# Designing a nanobody against a Vibrio breoganii CRISPR-associated protein

The target is a CRISPR-associated protein from Vibrio breoganii.

Target sequence: MTTYLVTRHPATVDWILQQGIQVDINLEHLACLDQIKAGDVVIGVLPITIVCQLNELGAEYIHFGLNVPREFRGKEISLEDLERFSPRLETFFVQRGS

Starting nanobody, numbered sequentially along the chain: QVQLQESGGGLVQAGGSLRLSCAASGTIYSINLMGWYRQAPGKERELVAGIFSSGSIKYADSVKGRFTISRDNAKNTVYLQMNSLKPEDTAVYYCAVVLRLRSRPGLLAWYWGQGTQVTVSS

Co-folded model of the target and the binder:
Amino acid sequence: MTTYLVTRHPATVDWILQQGIQVDINLEHLACLDQIKAGDVVIGVLPITIVCQLNELGAEYIHFGLNVPREFRGKEISLEDLERFSPRLETFFVQRGS
Amino acid sequence: QVQLQESGGGLVQAGGSLRLSCAASGTIYSINLMGWYRQAPGKERELVAGIFSSGSIKYADSVKGRFTISRDNAKNTVYLQMNSLKPEDTAVYYCAVVLRLRSRPGLLAWYWGQGTQVTVSS
């Protein structure tokens, strides 16, 4: 089992580690899924179609949610600020509609 | 290659104090976390205290006010001062260092100490 964290933001890496989660690989983006295996975990903010593909492979997707205030859009967010923006982890399973 | 050298621990009566240390050596590009995890029998390993790359410090709720983590950046050494120890603090304490290596910057390499028994008797 390998846990991936997909983020460009150092504050997100720190916050995830503070939750006690053992992240093995931090990627700035997930360009292809070839390395992902069944039983792996992917944490990030990914397009729904990629989440669907991850779930089809048998990987778990954990979404990193954050309520960014309008005045912080486009700014680098410190860990202190990030902690005030309701950071959360939620597991999603995404299946294509019939 | 990175090596961890732990010291401290042992048997102490409730209300007592212990100090753990952990020194990291080797070729290090950057450190994301230096800290301590613990594992009691029948329980999952939990983060006790950590110093993160931003300089921020986090403690488990159960140890806040009693434990203090500090770091000597020149020596890449982290210390855990444990005061007012309780029997529920009994566990194996593991130094954890999470770092990046120049050869694989995407890898968050986890290094674990051998573990140090802390036993708090009532």

Every structure and effect described here comes from computational prediction, not measurement.

## CDR1 and CDR3 around target Leu17

Problem: Do the binder mutations N32R, L33F and W110F together favor binding or disfavor it?

Solution: They are predicted to favor it, and this mutant becomes the working design. In CDR1, Asn32 only grazes the target helix, whereas the longer, positive Arg32 forms a salt bridge with target Asp14 and a hydrogen bond to the backbone of Pro10. Phe33 rests against target Leu17, which Leu33 hardly reaches. In CDR3, Trp110 contacts target Leu17 and Gln22 and bonds to the Val23 backbone. Phe110 instead lies against Leu17, Val23, Asp24 and Ile25, pairing backbones with Asp24.

The binder shifts, forming framework hydrogen bonds from Tyr37 to the target's Leu17 backbone and from Arg45 to Gln22, while its Ser53 and Ser54 each lose a bond to Asp14. No single mutation can take the credit.

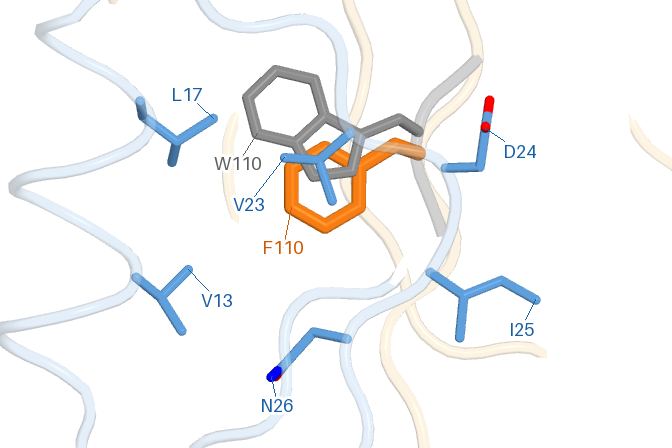
W110F, with the old binder laid onto the new pose, shows the old side chain in gray, the new in orange and target residues including Leu17, Val23, Asp24 and Ile25 in blue. The close-ups each come from a single predicted structure, whose polar contacts are dashed; the text counts only contacts that most of the models share.

Problem: Where does a mutant with F33L, L107F and F110Y land relative to the working design?

Solution: Far below it in predicted binding. Leu33 still meets target Leu17, but Phe107 keeps only target Ile25, where leucine also reaches Leu27. Tyr110 contacts target Leu17, Gln22 and Val23, bonding to the Val23 backbone instead of Asp24. The pose moves, and binder Arg45 loses its bond to Gln22. This partial return to the starting arrangement may explain the loss, but does not single out a mutation.

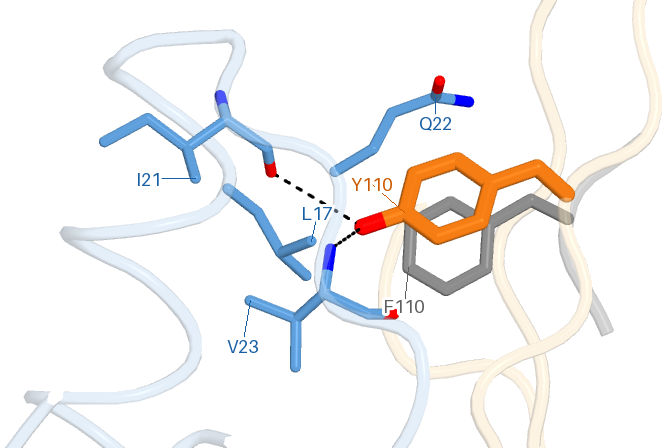
F110Y is shown near target Leu17, Gln22 and Val23, with the old binder laid onto the new pose.

Problem: If the binder carried F33Y, would its binding get stronger?

Solution: No, it is predicted to weaken. Both rings lie against target Leu17. Elsewhere, binder Val98 gains contact with Leu17 and binder Leu107 loses Leu27. The added hydroxyl may be poorly suited to this nonpolar spot, though the contacts show no clear cause.

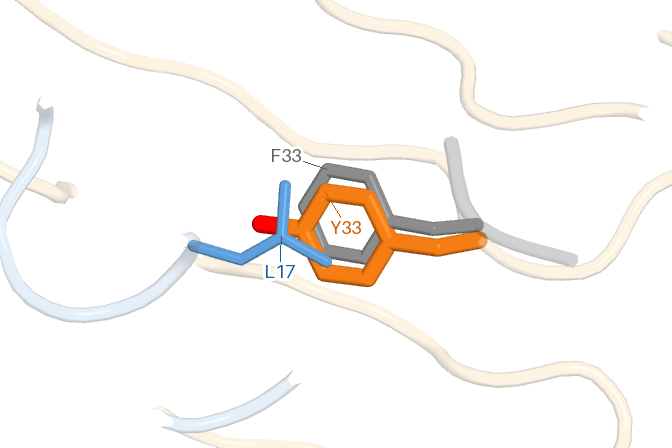
F33Y is shown beside target Leu17.

Problem: What is the net effect on binding when the working design takes F110I?

Solution: A large predicted loss. Phe110 spans target Leu17 and the stretch from Val23 to Ile25, but with isoleucine the binder cannot be placed reliably. A smaller, branched side chain plausibly cannot replace the broad ring.

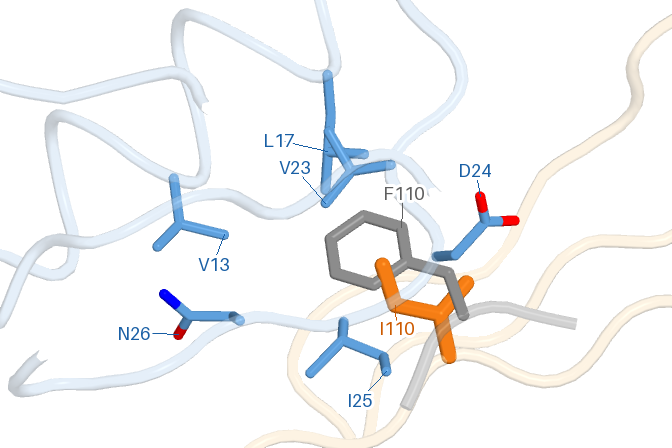
F110I is shown with target Leu17, Val23, Asp24 and Ile25.

Problem: True or false: combining R32K, V98F and L108T would favor binding.

Solution: False; the combination is predicted to disfavor it. Lys32 keeps the salt bridge to target Asp14 and touches Val13, but lacks arginine's bond to Pro10. Thr108 preserves the backbone pairing with target Asn26 without leucine's packing. Phe98 presses on target Leu17, which valine only brushes, while the pose shifts and binder Phe33 and Tyr37 lose interactions with that residue. The new ring may displace its neighbors, although the three mutations cannot be separated.

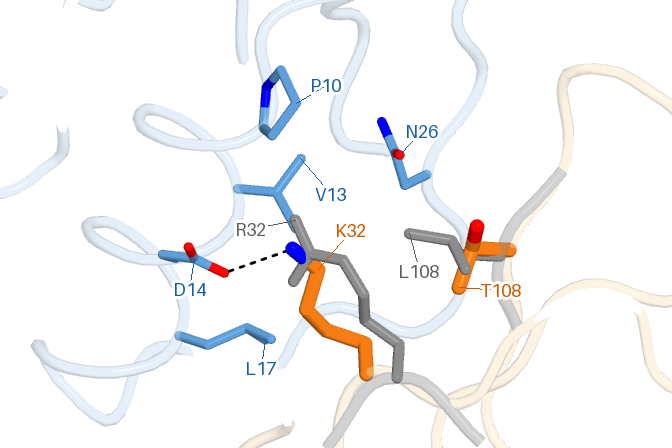
R32K and L108T are shown with target Pro10, Val13, Asp14 and Asn26.

## CDR2 at the helix, CDR3 at the strand

Problem: Does K58L favor binding or disfavor it?

Solution: It strongly disfavors it in the prediction. Lysine and leucine both lie against target Gln18, and the only new contact is between binder Leu108 and target Val13, so the contacts do not explain the drop. Lysine's charge or flexibility may matter beside this polar part of the helix.

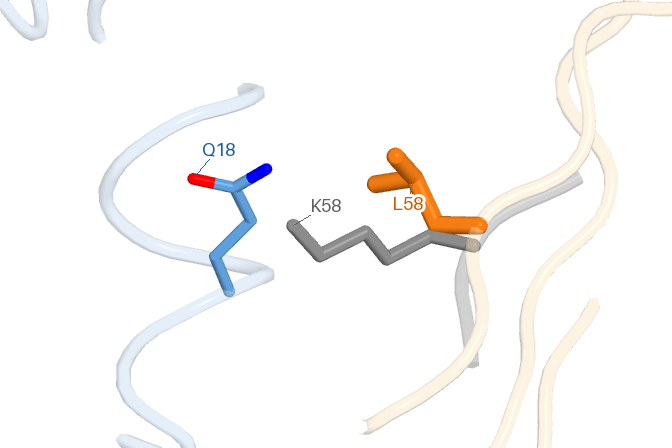
K58L is shown beside target Gln18.

Problem: Where does the A109I mutant land relative to the working design?

Solution: Above it in predicted binding, so A109I is carried forward. Both side chains only skim target Asp24, and binder Leu107 loses its contact with target Leu27. Nothing there accounts for the gain. One possibility is that isoleucine, which favors extended backbones, steadies CDR3 alongside the target strand.

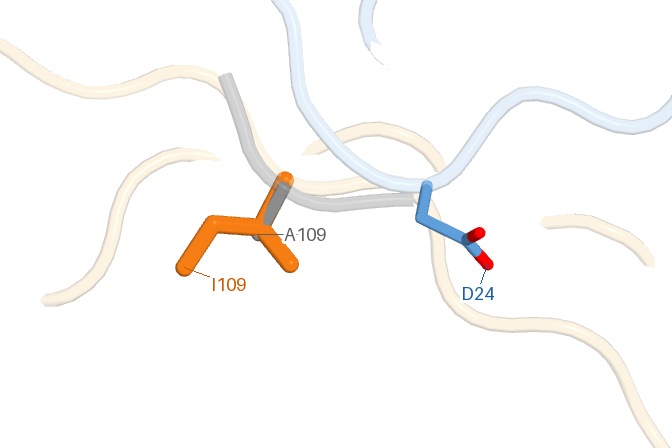
A109I is shown beside target Asp24.

Problem: If the binder carried F52L, would it hold the target more tightly?

Solution: No, its grip is expected to weaken greatly. Phe52 in CDR2 covers both Asp14 and Leu17 on the target helix, while Leu52 reaches only Asp14. Leucine is still hydrophobic, so the size or flat face of the ring seems to be what counts.

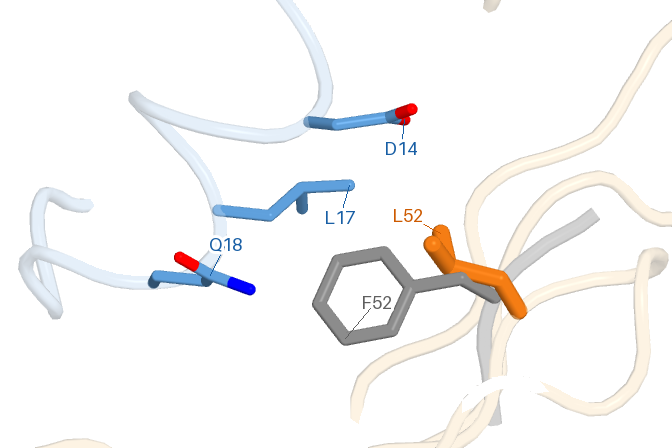
F52L is shown with target Asp14, Leu17 and Gln18.

Problem: What is the net effect of giving the working design F110M?

Solution: A large loss in predicted binding. The mutant has no dependable modelled position, so there are no new contacts to compare with those of Phe110. Flexible methionine does no better than branched isoleucine, suggesting that the surface between target Leu17 and Ile25 calls for an aromatic ring.

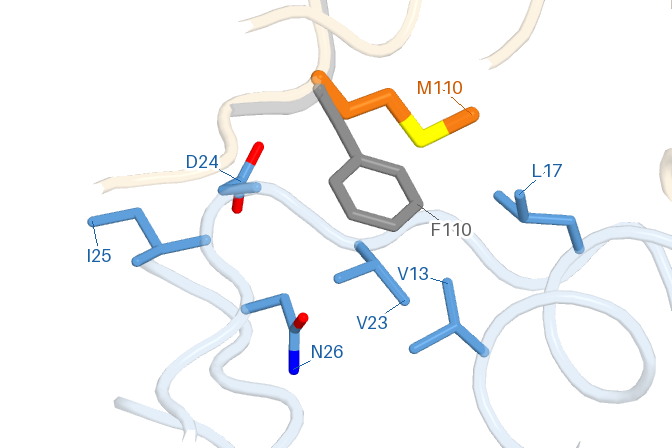
F110M is shown with target Leu17, Val23, Asp24 and Ile25.

Problem: True or false: relative to the working design, L108S would favor binding.

Solution: False; predicted binding is about the same, and Leu108 stays. Serine gives up the packing against target Asn26 but retains the backbone hydrogen bond, and binder Gly106 gains a backbone pairing with target Glu28. Either the main chain does most of the work at position 108, or the new bond offsets the lost packing.

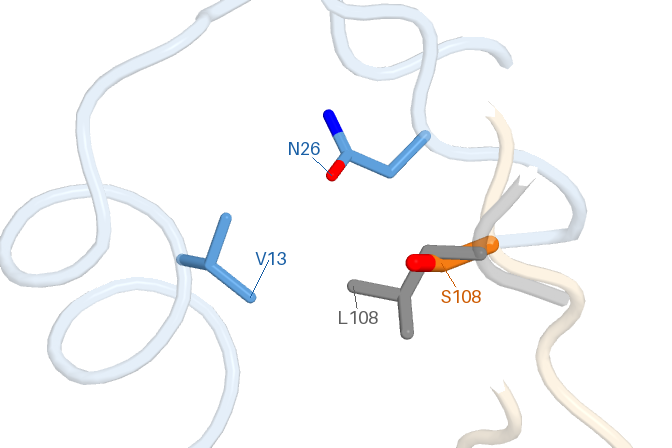
L108S is shown with target Val13 and Asn26.

## Around target Asp14

Problem: Do F52W, V98M and I109Y together favor binding or disfavor it?

Solution: They are predicted to disfavor it strongly. Trp52 stays against target Asp14 and adds a hydrogen bond to it, but leaves Leu17. Met98 reaches target Val13 and Leu17, and Tyr109 meets Ile25, where their predecessors make only glancing contact. Added contacts thus need not improve a design. The bulkier side chains may fit awkwardly, but which one is responsible is unclear.

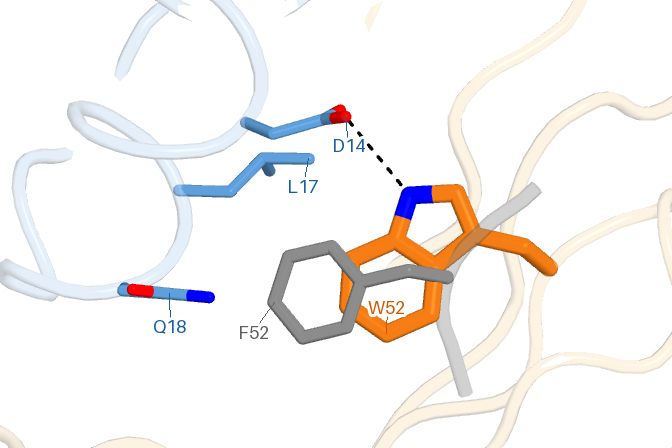
F52W is shown with target Asp14, Leu17 and Gln18.

Problem: Where does a mutant with R32E, G106S and I109Y land relative to the working design?

Solution: Below it, by prediction. Glu32 loses all of arginine's interactions with target Pro10, Val13 and Asp14. Ser106, like glycine, makes no lasting contact, and Tyr109 again meets target Ile25. Placing a negative charge near Asp14 is a likely cause, though this mutant does not isolate it.

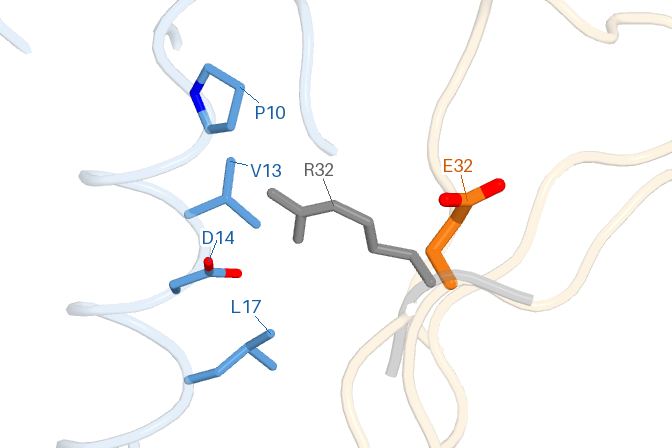
R32E is shown with target Pro10, Val13, Asp14 and Leu17.

Problem: If the binder carried F52Y, would its binding get stronger?

Solution: No, it is expected to stay about the same, and Phe52 is kept. Tyrosine remains against target Asp14 and bonds to its backbone. It loses Leu17, which binder Val98 now contacts. A ring of similar shape appears acceptable, perhaps because these gains make up for the loss.

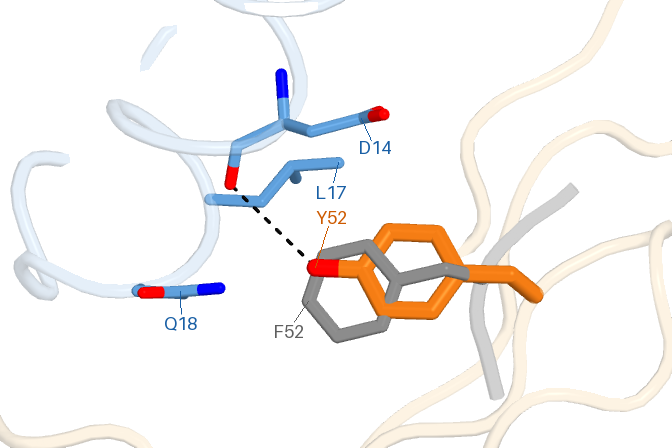
F52Y is shown with target Asp14, Leu17 and Gln18.

## Along the CDR3 loop

Problem: What is the net effect on binding of L99I?

Solution: A predicted net gain, and the mutation joins the working design. Neither leucine nor isoleucine makes steady contact with the target, so the interface offers no direct explanation. Branching closer to the backbone might help CDR3 hold its bound shape.

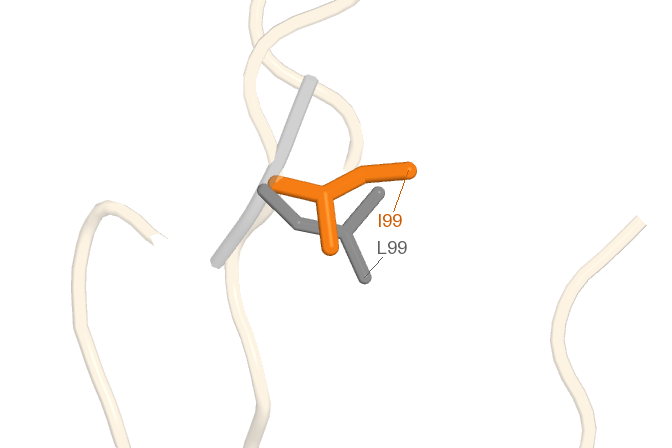
L99I is shown with no target residue close enough to be drawn.

Problem: True or false: F110Y on its own would favor binding.

Solution: False; computed binding is essentially unaffected, so Phe110 remains. Tyr110 keeps the contacts with target Leu17, Val23, Asp24 and Ile25, including the backbone pairing, and adds Asn26. Binder Leu108 also reaches target Val13. The earlier large loss involving F110Y may therefore stem from its companion mutations or the shifted pose, although the working design has changed since then.

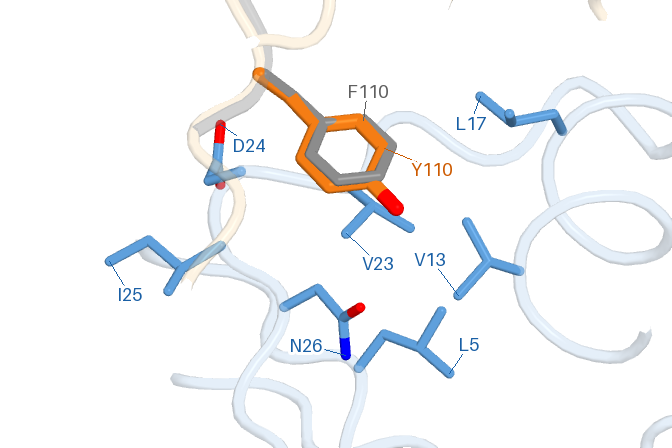
F110Y is shown with target Leu17, Val23, Asp24, Ile25 and Asn26.

Problem: Do F52P, G106V and L108V together favor binding or disfavor it?

Solution: They heavily disfavor it in the prediction, and none is kept. Pro52 loses the ring's contacts with target Asp14 and Leu17. Val106 bonds through its backbone to target Glu28, which glycine only grazes, and Val108 keeps both the packing and the backbone pairing with Asn26. With the strand contacts preserved, proline is the likeliest cause, since it removes the ring and constrains CDR2, but it is not tested alone.

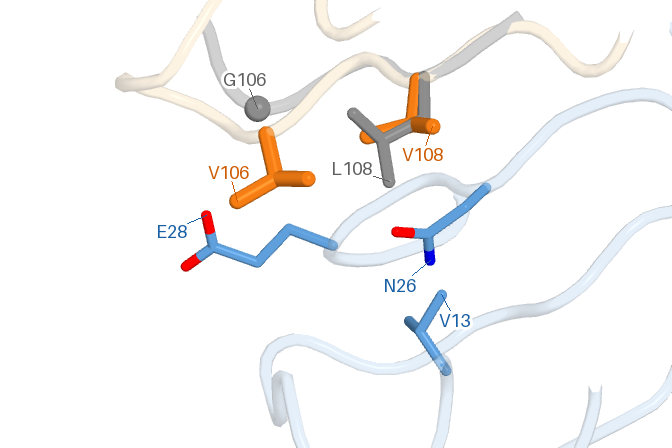
L108V and G106V are shown with target Val13, Asn26 and Glu28.

## The whole interface

The best design carries N32R, L33F, L99I, A109I and W110F. It is predicted to bind far better than the starting nanobody, with a confidently modelled interface.

Final sequence: QVQLQESGGGLVQAGGSLRLSCAASGTIYSIRFMGWYRQAPGKERELVAGIFSSGSIKYADSVKGRFTISRDNAKNTVYLQMNSLKPEDTAVYYCAVVIRLRSRPGLLIFYWGQGTQVTVSS

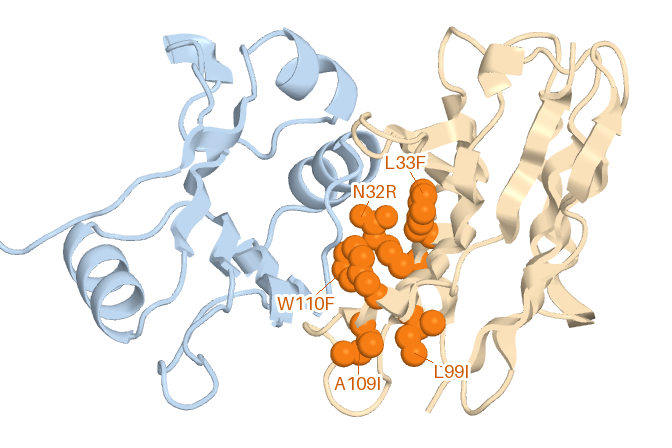
The final complex is shown with the target in pale blue, the binder in pale orange and the side chains that differ from the start as orange spheres.

The predictions favor a binder that surrounds target Leu17 with aromatic rings: phenylalanine at binder position 33, phenylalanine or tyrosine at 52 and 110, and framework Tyr37. The preferred designs also place Arg32 against target Asp14 and the Pro10 backbone, and retain Lys58. Framework Arg45, Leu47 and Trp112 extend the interface across target Gln18, Gly20, Gln22 and Val23.

In CDR3, the predictions favor backbone pairing from binder positions 108 and 110 to target Asn26 and Asp24. Position 108 accepts leucine or serine, while isoleucine is preferred at 99 and 109, possibly for loop shape. In the final complex, Ile109 also rests on target Ile25.

They argue against isoleucine or methionine at binder position 110, leucine at 52 or 58, and tyrosine at 33. Lysine or glutamate at 32, tryptophan or proline at 52, larger residues at 98 and tyrosine at 109 also look unfavorable, though that evidence comes only from combined mutations.